Side-chain substitutions in a minibinder against an Urb2/Npa2 domain protein

The target was the nucleolar 27S pre-rRNA processing Urb2/Npa2 C-terminal domain-containing protein from Orbilia oligospora.

Target sequence: MASTDQIFIPTCGIMASILSGQRFRIKNRHGLVTATLEALMNLLFIPRVTGRKKSDTEIHPPWLANAKSWTVTKEAAVSYCRLLTMLCDPSTSSVRMNRKSDNLSSATVAARKAVEPHVPGILKRYINLNLSHHLTSDVRAALTPGLYAMFDVMQESTLRSLNMSLDNPGRVVFKALYEDWNKFGKWAD

Starting binder sequence: MKIRPDMSPSEVLVKIARFLIRKLVDGPDEDGEPSDEQRQKMADFFDDVQAWLAHAREEERRRR

Structure prediction before any mutation:
Amino acid sequence: MASTDQIFIPTCGIMASILSGQRFRIKNRHGLVTATLEALMNLLFIPRVTGRKKSDTEIHPPWLANAKSWTVTKEAAVSYCRLLTMLCDPSTSSVRMNRKSDNLSSATVAARKAVEPHVPGILKRYINLNLSHHLTSDVRAALTPGLYAMFDVMQESTLRSLNMSLDNPGRVVFKALYEDWNKFGKWAD
Amino acid sequence: MKIRPDMSPSEVLVKIARFLIRKLVDGPDEDGEPSDEQRQKMADFFDDVQAWLAHAREEERRRR
Repeated sequence: MASTDQIFIPTCGIMASILSGQRFRIKNRHGLVTATLEALMNLLFIPRVTGRKKSDTEIHPPWLANAKSWTVTKEAAVSYCRLLTMLCDPSTSSVRMNRKSDNLSSATVAARKAVEPHVPGILKRYINLNLSHHLTSDVRAALTPGLYAMFDVMQESTLRSLNMSLDNPGRVVFKALYEDWNKFGKWAD
Repeated sequence: MKIRPDMSPSEVLVKIARFLIRKLVDGPDEDGEPSDEQRQKMADFFDDVQAWLAHAREEERRRR
């Protein structure tokens, strides 16, 4: 029983309950919701113990001393991935039984559109963490559906703006993720 | 609020649940992007959670 699973998975459960049961209340707080998801994402990456960062001039957080013992399970990553898909595609998993109703379809589109401006922050955090931290292959694979959901909700102009906001190493990671999404995740029609 | 190293996992989860509900559900409505202060407060809280996890992992390692 890993300490991460004792805290992280139930925390994702709390967030899932908020996303599914309190969606109306959070519609004006997507920025805070995405900031929360960014903070939780940090917990999935193994703190870097080699190749120290230039910010080592600051006091290191106490948990840095335990970087080699930091373990993240596939189950934790799956729990987090579900949050990304719930955020980006609120209707796909839960409202399939709806009658064909324009109101329900319009509400889903509106919800995705309201979320879209905040999604680049989450993806940028993922890219930056990939550059500065370690992510095991199991965790990376488990997160892939969530990454695809984020790409699916962003318009081309949003993707271009995100790419332009990255430095060169970040753009290399972004390009790899984008090409992967185009090849395997973008299955329109 | 504060997460102490001697808290149990259950106590930490209660703190997390209260924090998230207060910030995301019960707080005042926010227009647009969260302020730098709001982002920092969110980051600080989960830095405390991370510190608690690191301490818990260190205690587990020492007890082995």

All structures and effects on binding described here were a computational model's estimates, presumably reasonable but never measured.

Variant 1. The substitution E58->K reversed the charge of a residue in the binder's second helix that had no lasting contact with the target. With this change, predicted affinity held steady. The lysine found no regular partner either, which probably explained the indifference to charge, although binder A17 now touched target I14. The starting design remained the parent sequence, the one on which further substitutions were made.

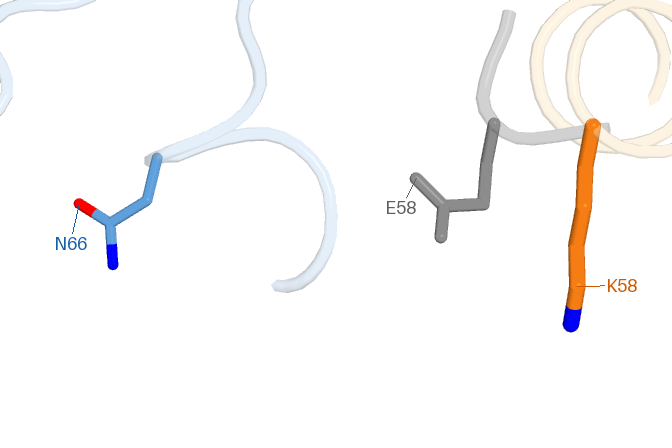
Binder E58->K near target N66, with the old side chain in gray, the new one in orange and target residues in blue. Here and below, any dashes link polar atoms that lie close in one sampled model; the description keeps to bonds found in a majority of the models.

Variant 2. V12->I and L20->R in the first helix were combined with P28->R and E33->D in the loop. V12 had rested on target I7, and L20 on target I14 and M15; the P28 backbone had hydrogen-bonded to target R29, and E33 to target H118. From what the model said, the set likely diminished binding greatly, and it was dropped. No reliable bound arrangement emerged. A charged arginine against nonpolar side chains was a plausible cause, but no substitution was tested alone.

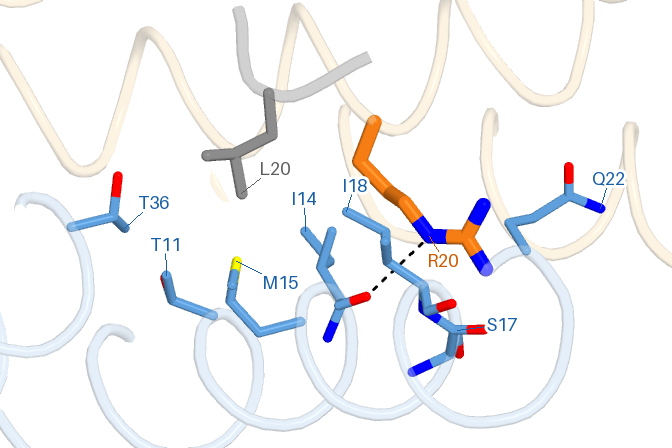
Binder L20->R with target T11, I14, M15 and I18.

Variant 3. L20->W enlarged the leucine lying against target I14 and M15, while E60->K altered a second-helix residue that only grazed target M1 and S3. The computed entry for this pair read as no change, so the parent sequence stayed. The tryptophan kept the leucine's partners and added target T11, I18, T36 and L40, while other binder residues both gained and lost contacts. The site apparently had room for a large ring, without net benefit in this pairing.

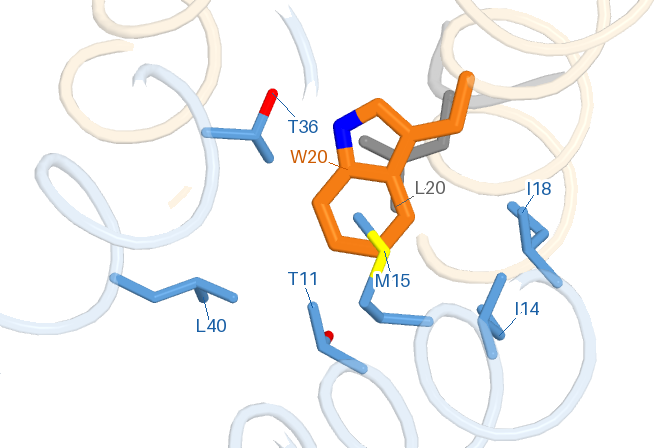
Binder L20->W with target T11, I14, M15, I18, T36 and L40.

Variant 4. K23->I and L24->P in the first helix came with Q50->E and L53->I in the second. K23 had brushed target R29 and L32, and L24 had nestled against target M15, L32 and V33, its backbone bonding to R29. Q50 had touched target L43 and W70, and L53 target S3, T4, I7 and W70. If all four were introduced, the model forecast, binding would weaken severely, so the set was discarded. The binder could not be placed with confidence. Proline, which lacks a backbone amide hydrogen and disrupts helices, was a likely but unproven culprit.

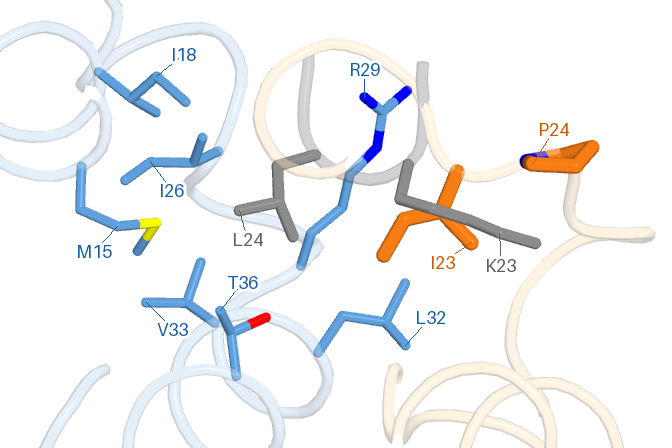
Binder L24->P and K23->I, overlaid on the parent's pose, with target M15, R29, L32 and V33.

Variant 5. Q50->A and R57->Q shortened two second-helix side chains. Q50 had leaned on target L43 and W70, while R57 had hydrogen-bonded to target T71 and the backbone of S69. Compared with the parent sequence, the pair was predicted to enhance affinity, and both were carried forward. A50 sat against target W63, while Q57 lay on target W70 and hydrogen-bonded to its backbone and to target T4. Binder D47 also reached target P61. Smaller side chains may have let the helix settle more comfortably beside the two tryptophans, though the credit could not be divided.

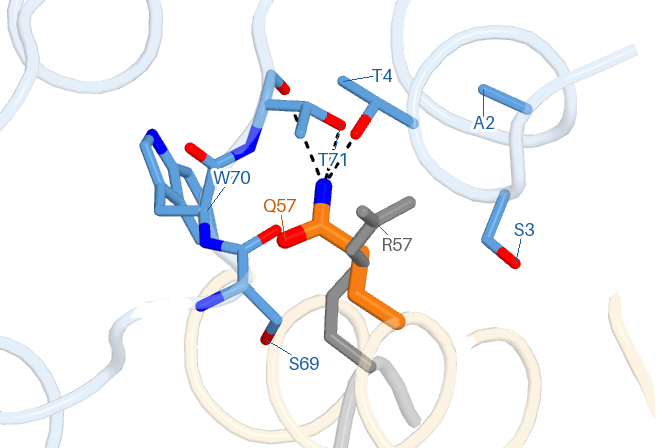
Binder R57->Q with target T4, S69, W70 and T71.

Variant 6. R61->L replaced an arginine near the end of the second helix that just skimmed target S69. Through this substitution the binder lost a charge, and its modelled affinity stayed level. Leucine made the same glancing contact, probably too little to reward a hydrophobic side chain, and was not kept.

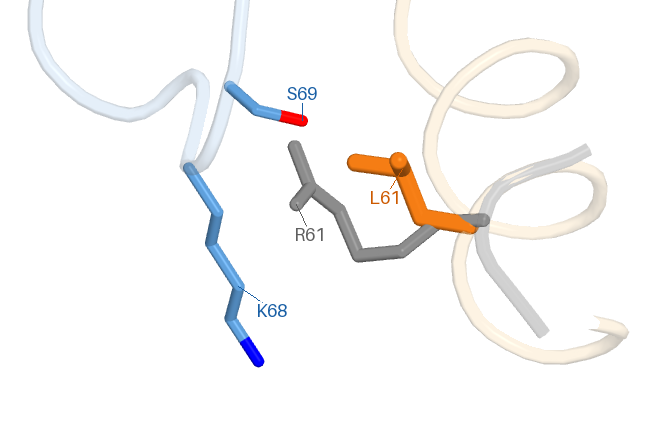
Binder R61->L with target K68 and S69.

Variant 7. I16->Y put an aromatic ring in the first helix, where isoleucine had pressed against target T11. According to the model, this likely caused a large loss of binding, and isoleucine was retained. No trustworthy pose remained from which to read contacts. Since the substitution stood alone, a reasonable inference was that tyrosine did not fit the space between this helix and the target.

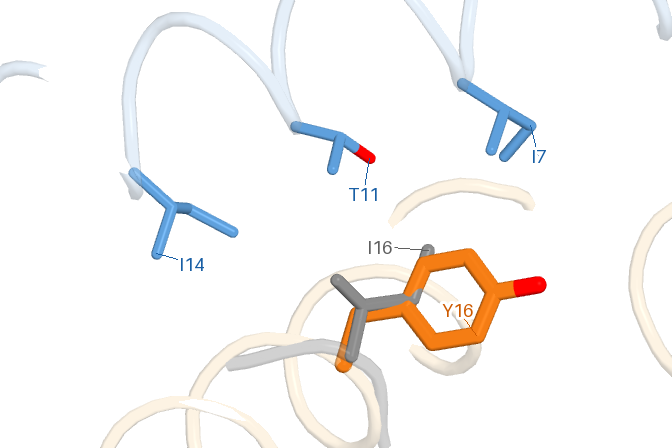
Binder I16->Y with target I7, T11 and I14.

Variant 8. L24->K and Q38->E added a charge to each helix. L24 had occupied the patch formed by target M15, L32 and V33, whereas Q38 had scarcely reached target L32. The pair went down as a steep predicted regression from the parent sequence and was rejected. The model found no convincing placement. Burying lysine's charge in a greasy patch seemed the likelier cost, although the glutamate could have contributed.

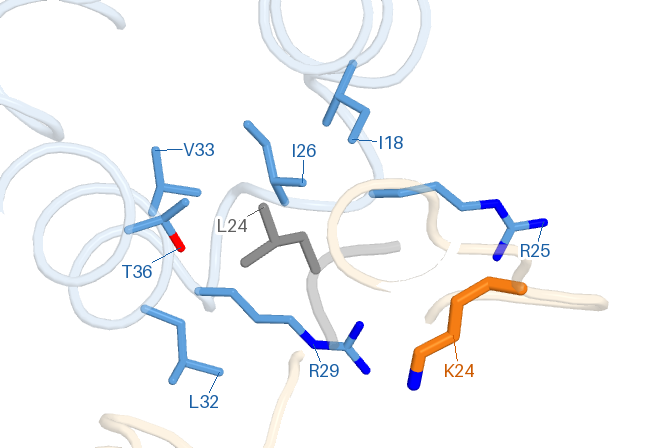
Binder L24->K, overlaid on the parent's pose, with target I18, R29, L32 and V33.

Variant 9. F46->H exchanged rings in the middle of the second helix, where phenylalanine had covered target T36, A39 and L40. If histidine took its place, binding was expected to weaken sharply, so F46 stayed. Histidine touched target A39, N42 and L43 and hydrogen-bonded to the backbone of target I59, while binder D47 lost target P61. The new bond presumably could not repay the nonpolar packing given up at target T36 and L40.

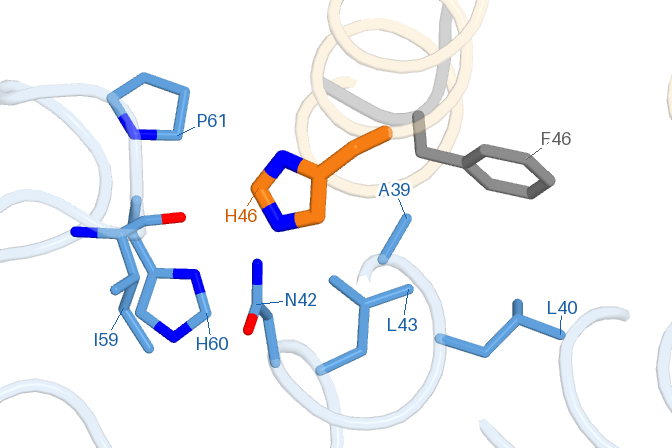
Binder F46->H with target A39, L40, N42, L43 and I59.

Variant 10. L53->I moved a side-chain branch point in the second helix, at a leucine then contacting target T4, I7 and W70. Relative to the parent sequence, it was predicted to raise affinity, and it was adopted. Isoleucine kept the same partners, and binder F46 gained target T11. A subtly better fit was plausible, though the contacts did not establish it. This substitution had also been part of variant 4, a reminder that a poorly performing combination can conceal a useful change.

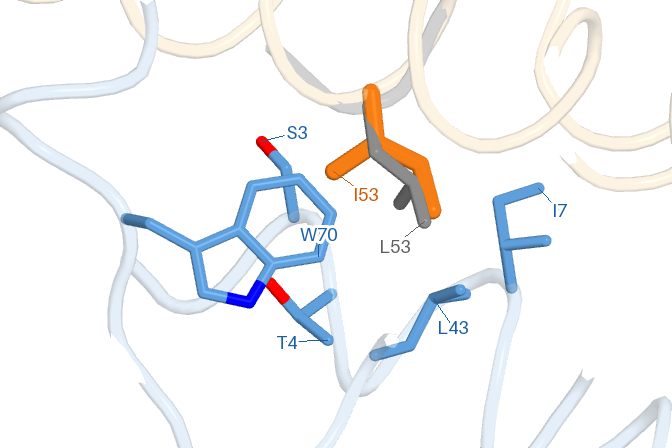
Binder L53->I with target T4, I7 and W70.

Variant 11. R39->K and E60->D conserved the charges of two second-helix residues, in faint contact with target A35 and M1 respectively. With the binder so modified, its computed affinity hardly moved, and neither was kept. K39 remained marginal, while D60 hydrogen-bonded to target S3. A bond at the rim competes with water, which may have been why it brought no evident gain.

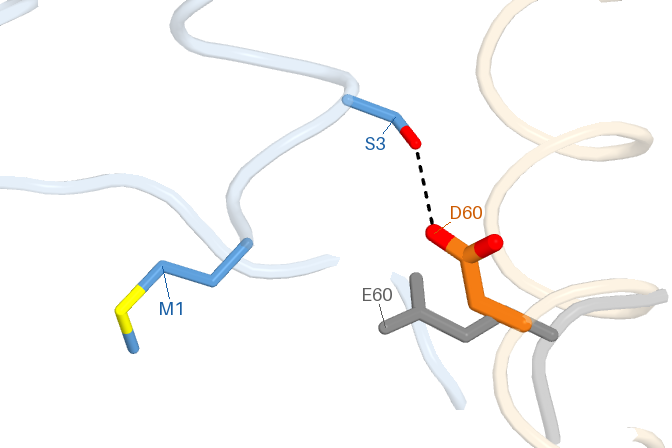
Binder E60->D with target M1 and S3.

Variant 12. V25->I in the first helix, E30->D and D31->G in the loop, and M42->I in the second helix arrived together. V25 had touched target I18 and Q22, with a backbone bond to R29. E30 had grazed target N28 and L32, D31 had lacked a stable partner, and M42 had met target T36. The model indicated that the set likely enhanced binding, and all four entered the parent sequence. I25 touched target Q22 and R25 and kept the backbone bond. D30 lay against target R29 and L32 and hydrogen-bonded to the backbones of target N28, G31 and L32. I42 spanned target L32, A35 and T36. Binder E33 lost its bond to target H118, and F46 its contact with target T11. The new glycine had no steady contact but may have helped the loop bend into place; broader packing by I42 was another possible source of the gain.

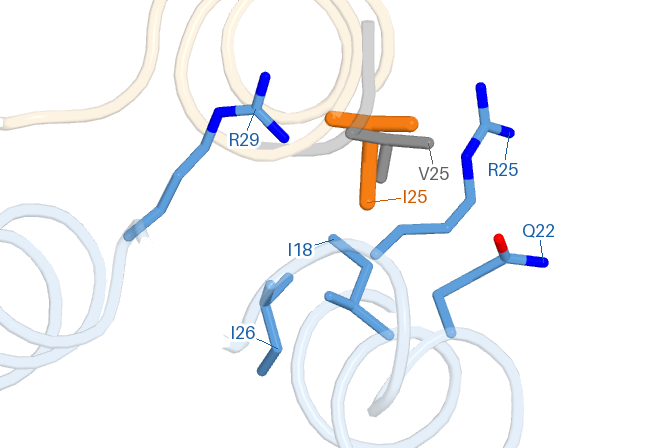
Binder V25->I with target I18, Q22, R25 and R29.

Variant 13. D30->R replaced the loop aspartate bonded to the target backbone at N28, G31 and L32, and A43->L enlarged a second-helix residue barely reaching target A39. The prediction registered no real change from the parent sequence, which was retained. R30 only brushed target N28 and R29, but L43 settled on target A39, and binder E33, A51 and R61 picked up target H118, W63 and K68 respectively. Either gains offset losses, or the aspartate's bonds mattered less than they appeared to.

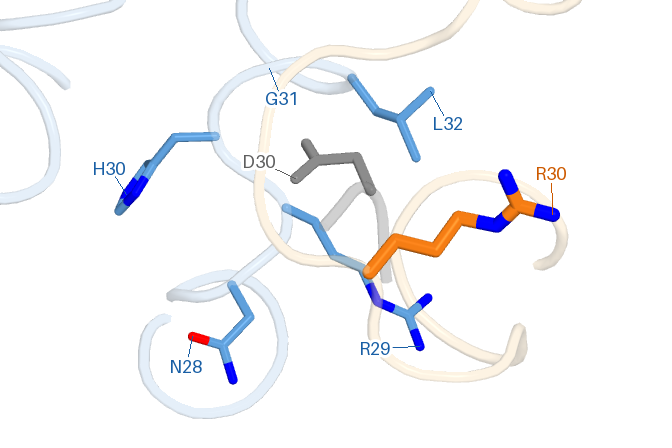
Binder D30->R with target N28, R29, G31 and L32.

Variant 14. D29->E lengthened a loop residue resting on target N28, and R61->S shortened one that by then had no consistent target contact. If both were made, the model suggested, binding would stay about the same, and neither was taken up. E29 also reached target R29, while binder D47 shifted from target W63 to P61. Keeping an acidic residue in the loop probably left the local chemistry much as it was.

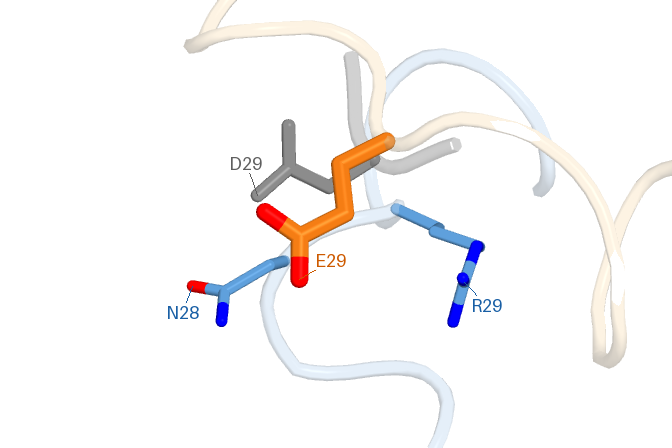
Binder D29->E with target N28 and R29.

Variant 15. L24->M placed a more flexible side chain where leucine had met target M15, L32 and V33. Against the parent sequence, it was predicted to preserve affinity, and leucine stayed. Methionine contacted target M15, I18, V33 and T36, with a backbone bond to R29. This suggested that the patch could accept more than one shape of nonpolar, helix-compatible residue.

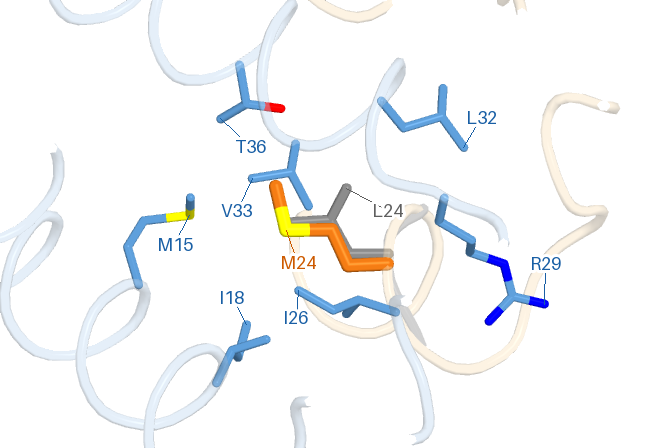
Binder L24->M with target M15, I18, V33 and T36.

Variant 16. A56->L enlarged a second-helix alanine that lightly touched target S3. The binder gained bulk by this route, and its expected affinity was essentially unchanged, leaving the parent sequence in place. L56 rested on target S3 and binder E60 bonded to it, but binder I53 lost it, so contact was perhaps merely redistributed.

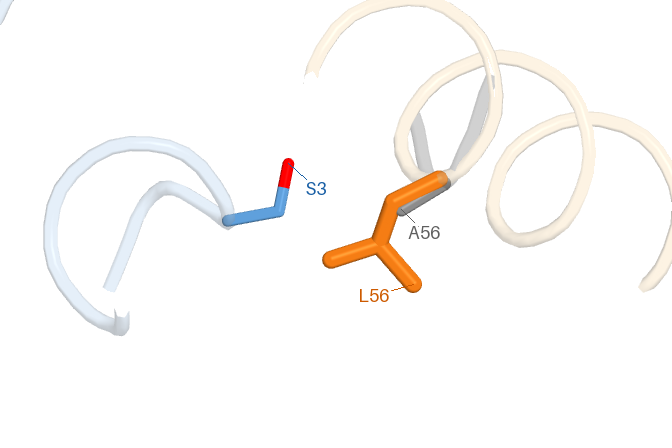
Binder A56->L with target S3.

Variant 17. L24->P, D30->E, Q38->R and E60->L spanned both helices and the loop. L24 had engaged target M15, L32 and V33, and D30 target N28, R29, G31 and L32. Q38 had leaned on target L32, and E60 had skirted target M1 and S3. By the model's account, the combination likely reduced binding drastically, and it was abandoned. No dependable complex was obtained. Proline at position 24 was again the leading suspect, although it was never tried by itself.

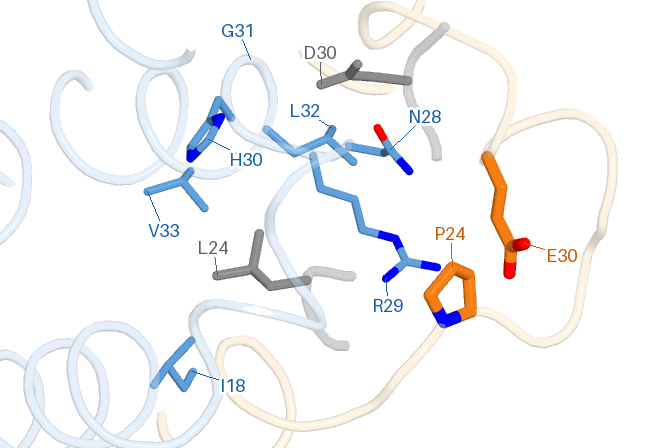
Binder L24->P and D30->E, overlaid on the parent's pose, with target N28, R29, L32 and V33.

Variant 18. E60->K, now alone, reversed a charge at the fringe of target M1 and S3. Its predicted entry showed no change from the parent sequence, and it was not retained. Lysine only grazed target M1, while binder Q57 picked up target S3. Position 60 seemed too peripheral for its charge to matter.

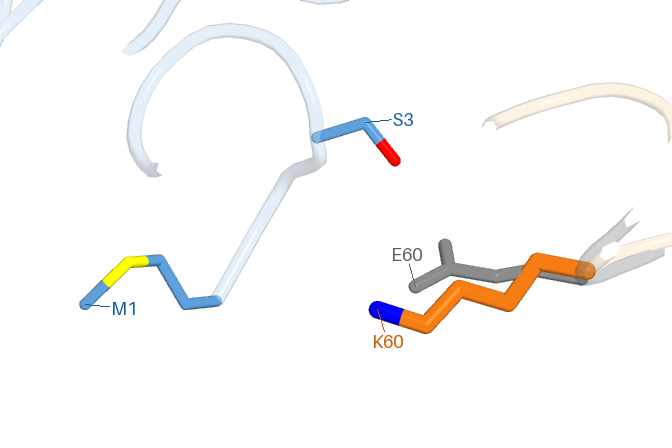
Binder E60->K with target M1 and S3.

The best design overall was variant 12, carrying V25->I, E30->D, D31->G, M42->I, Q50->A, L53->I and R57->Q. It was predicted to bind far better than the starting design, with a confidently modelled interface.

Final binder sequence: MKIRPDMSPSEVLVKIARFLIRKLIDGPDDGGEPSDEQRQKIADFFDDVAAWIAHAQEEERRRR

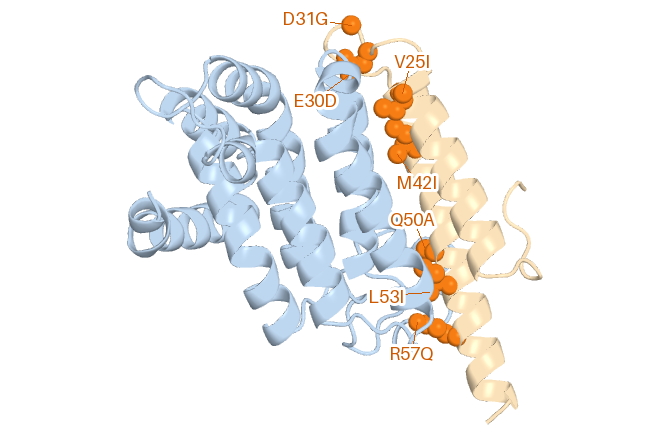
The whole final complex, with the target in pale blue, the binder in pale orange and side chains that differ from the start as orange spheres.

For this target, the predictions favored a closely fitted nonpolar face built from both binder helices. On the first, V12, L13 and I16 covered target I7, P10 and T11, while L20 and L24 covered target I14, M15, L32 and V33. Position 16 favored isoleucine over tyrosine, whereas 20 tolerated tryptophan and 24 methionine. On the second, I42 and F46 lay along the target helix from L32 to L40, W52 met target I7, and I53 fitted among target S3, T4, I7 and W70. Isoleucine at 53 was the only gain traced to a single substitution. A small A50 facing target W63 was favored together with Q57, which hydrogen-bonded to target T4. Likewise, I25, D30, G31 and I42 were favored as a group, with the loop bonded to the target from N28 to L32.

The predictions argued against tyrosine at binder position 16 and histidine at 46, and, less certainly because other substitutions accompanied them, against arginine at 20 and lysine or proline at 24. Changes at peripheral positions 56, 58, 60 and 61 made little computed difference, even when they added a contact. What the model rewarded appeared to be side chains of suitable size and shape within the interface, with its hydrophobic patches kept free of charge.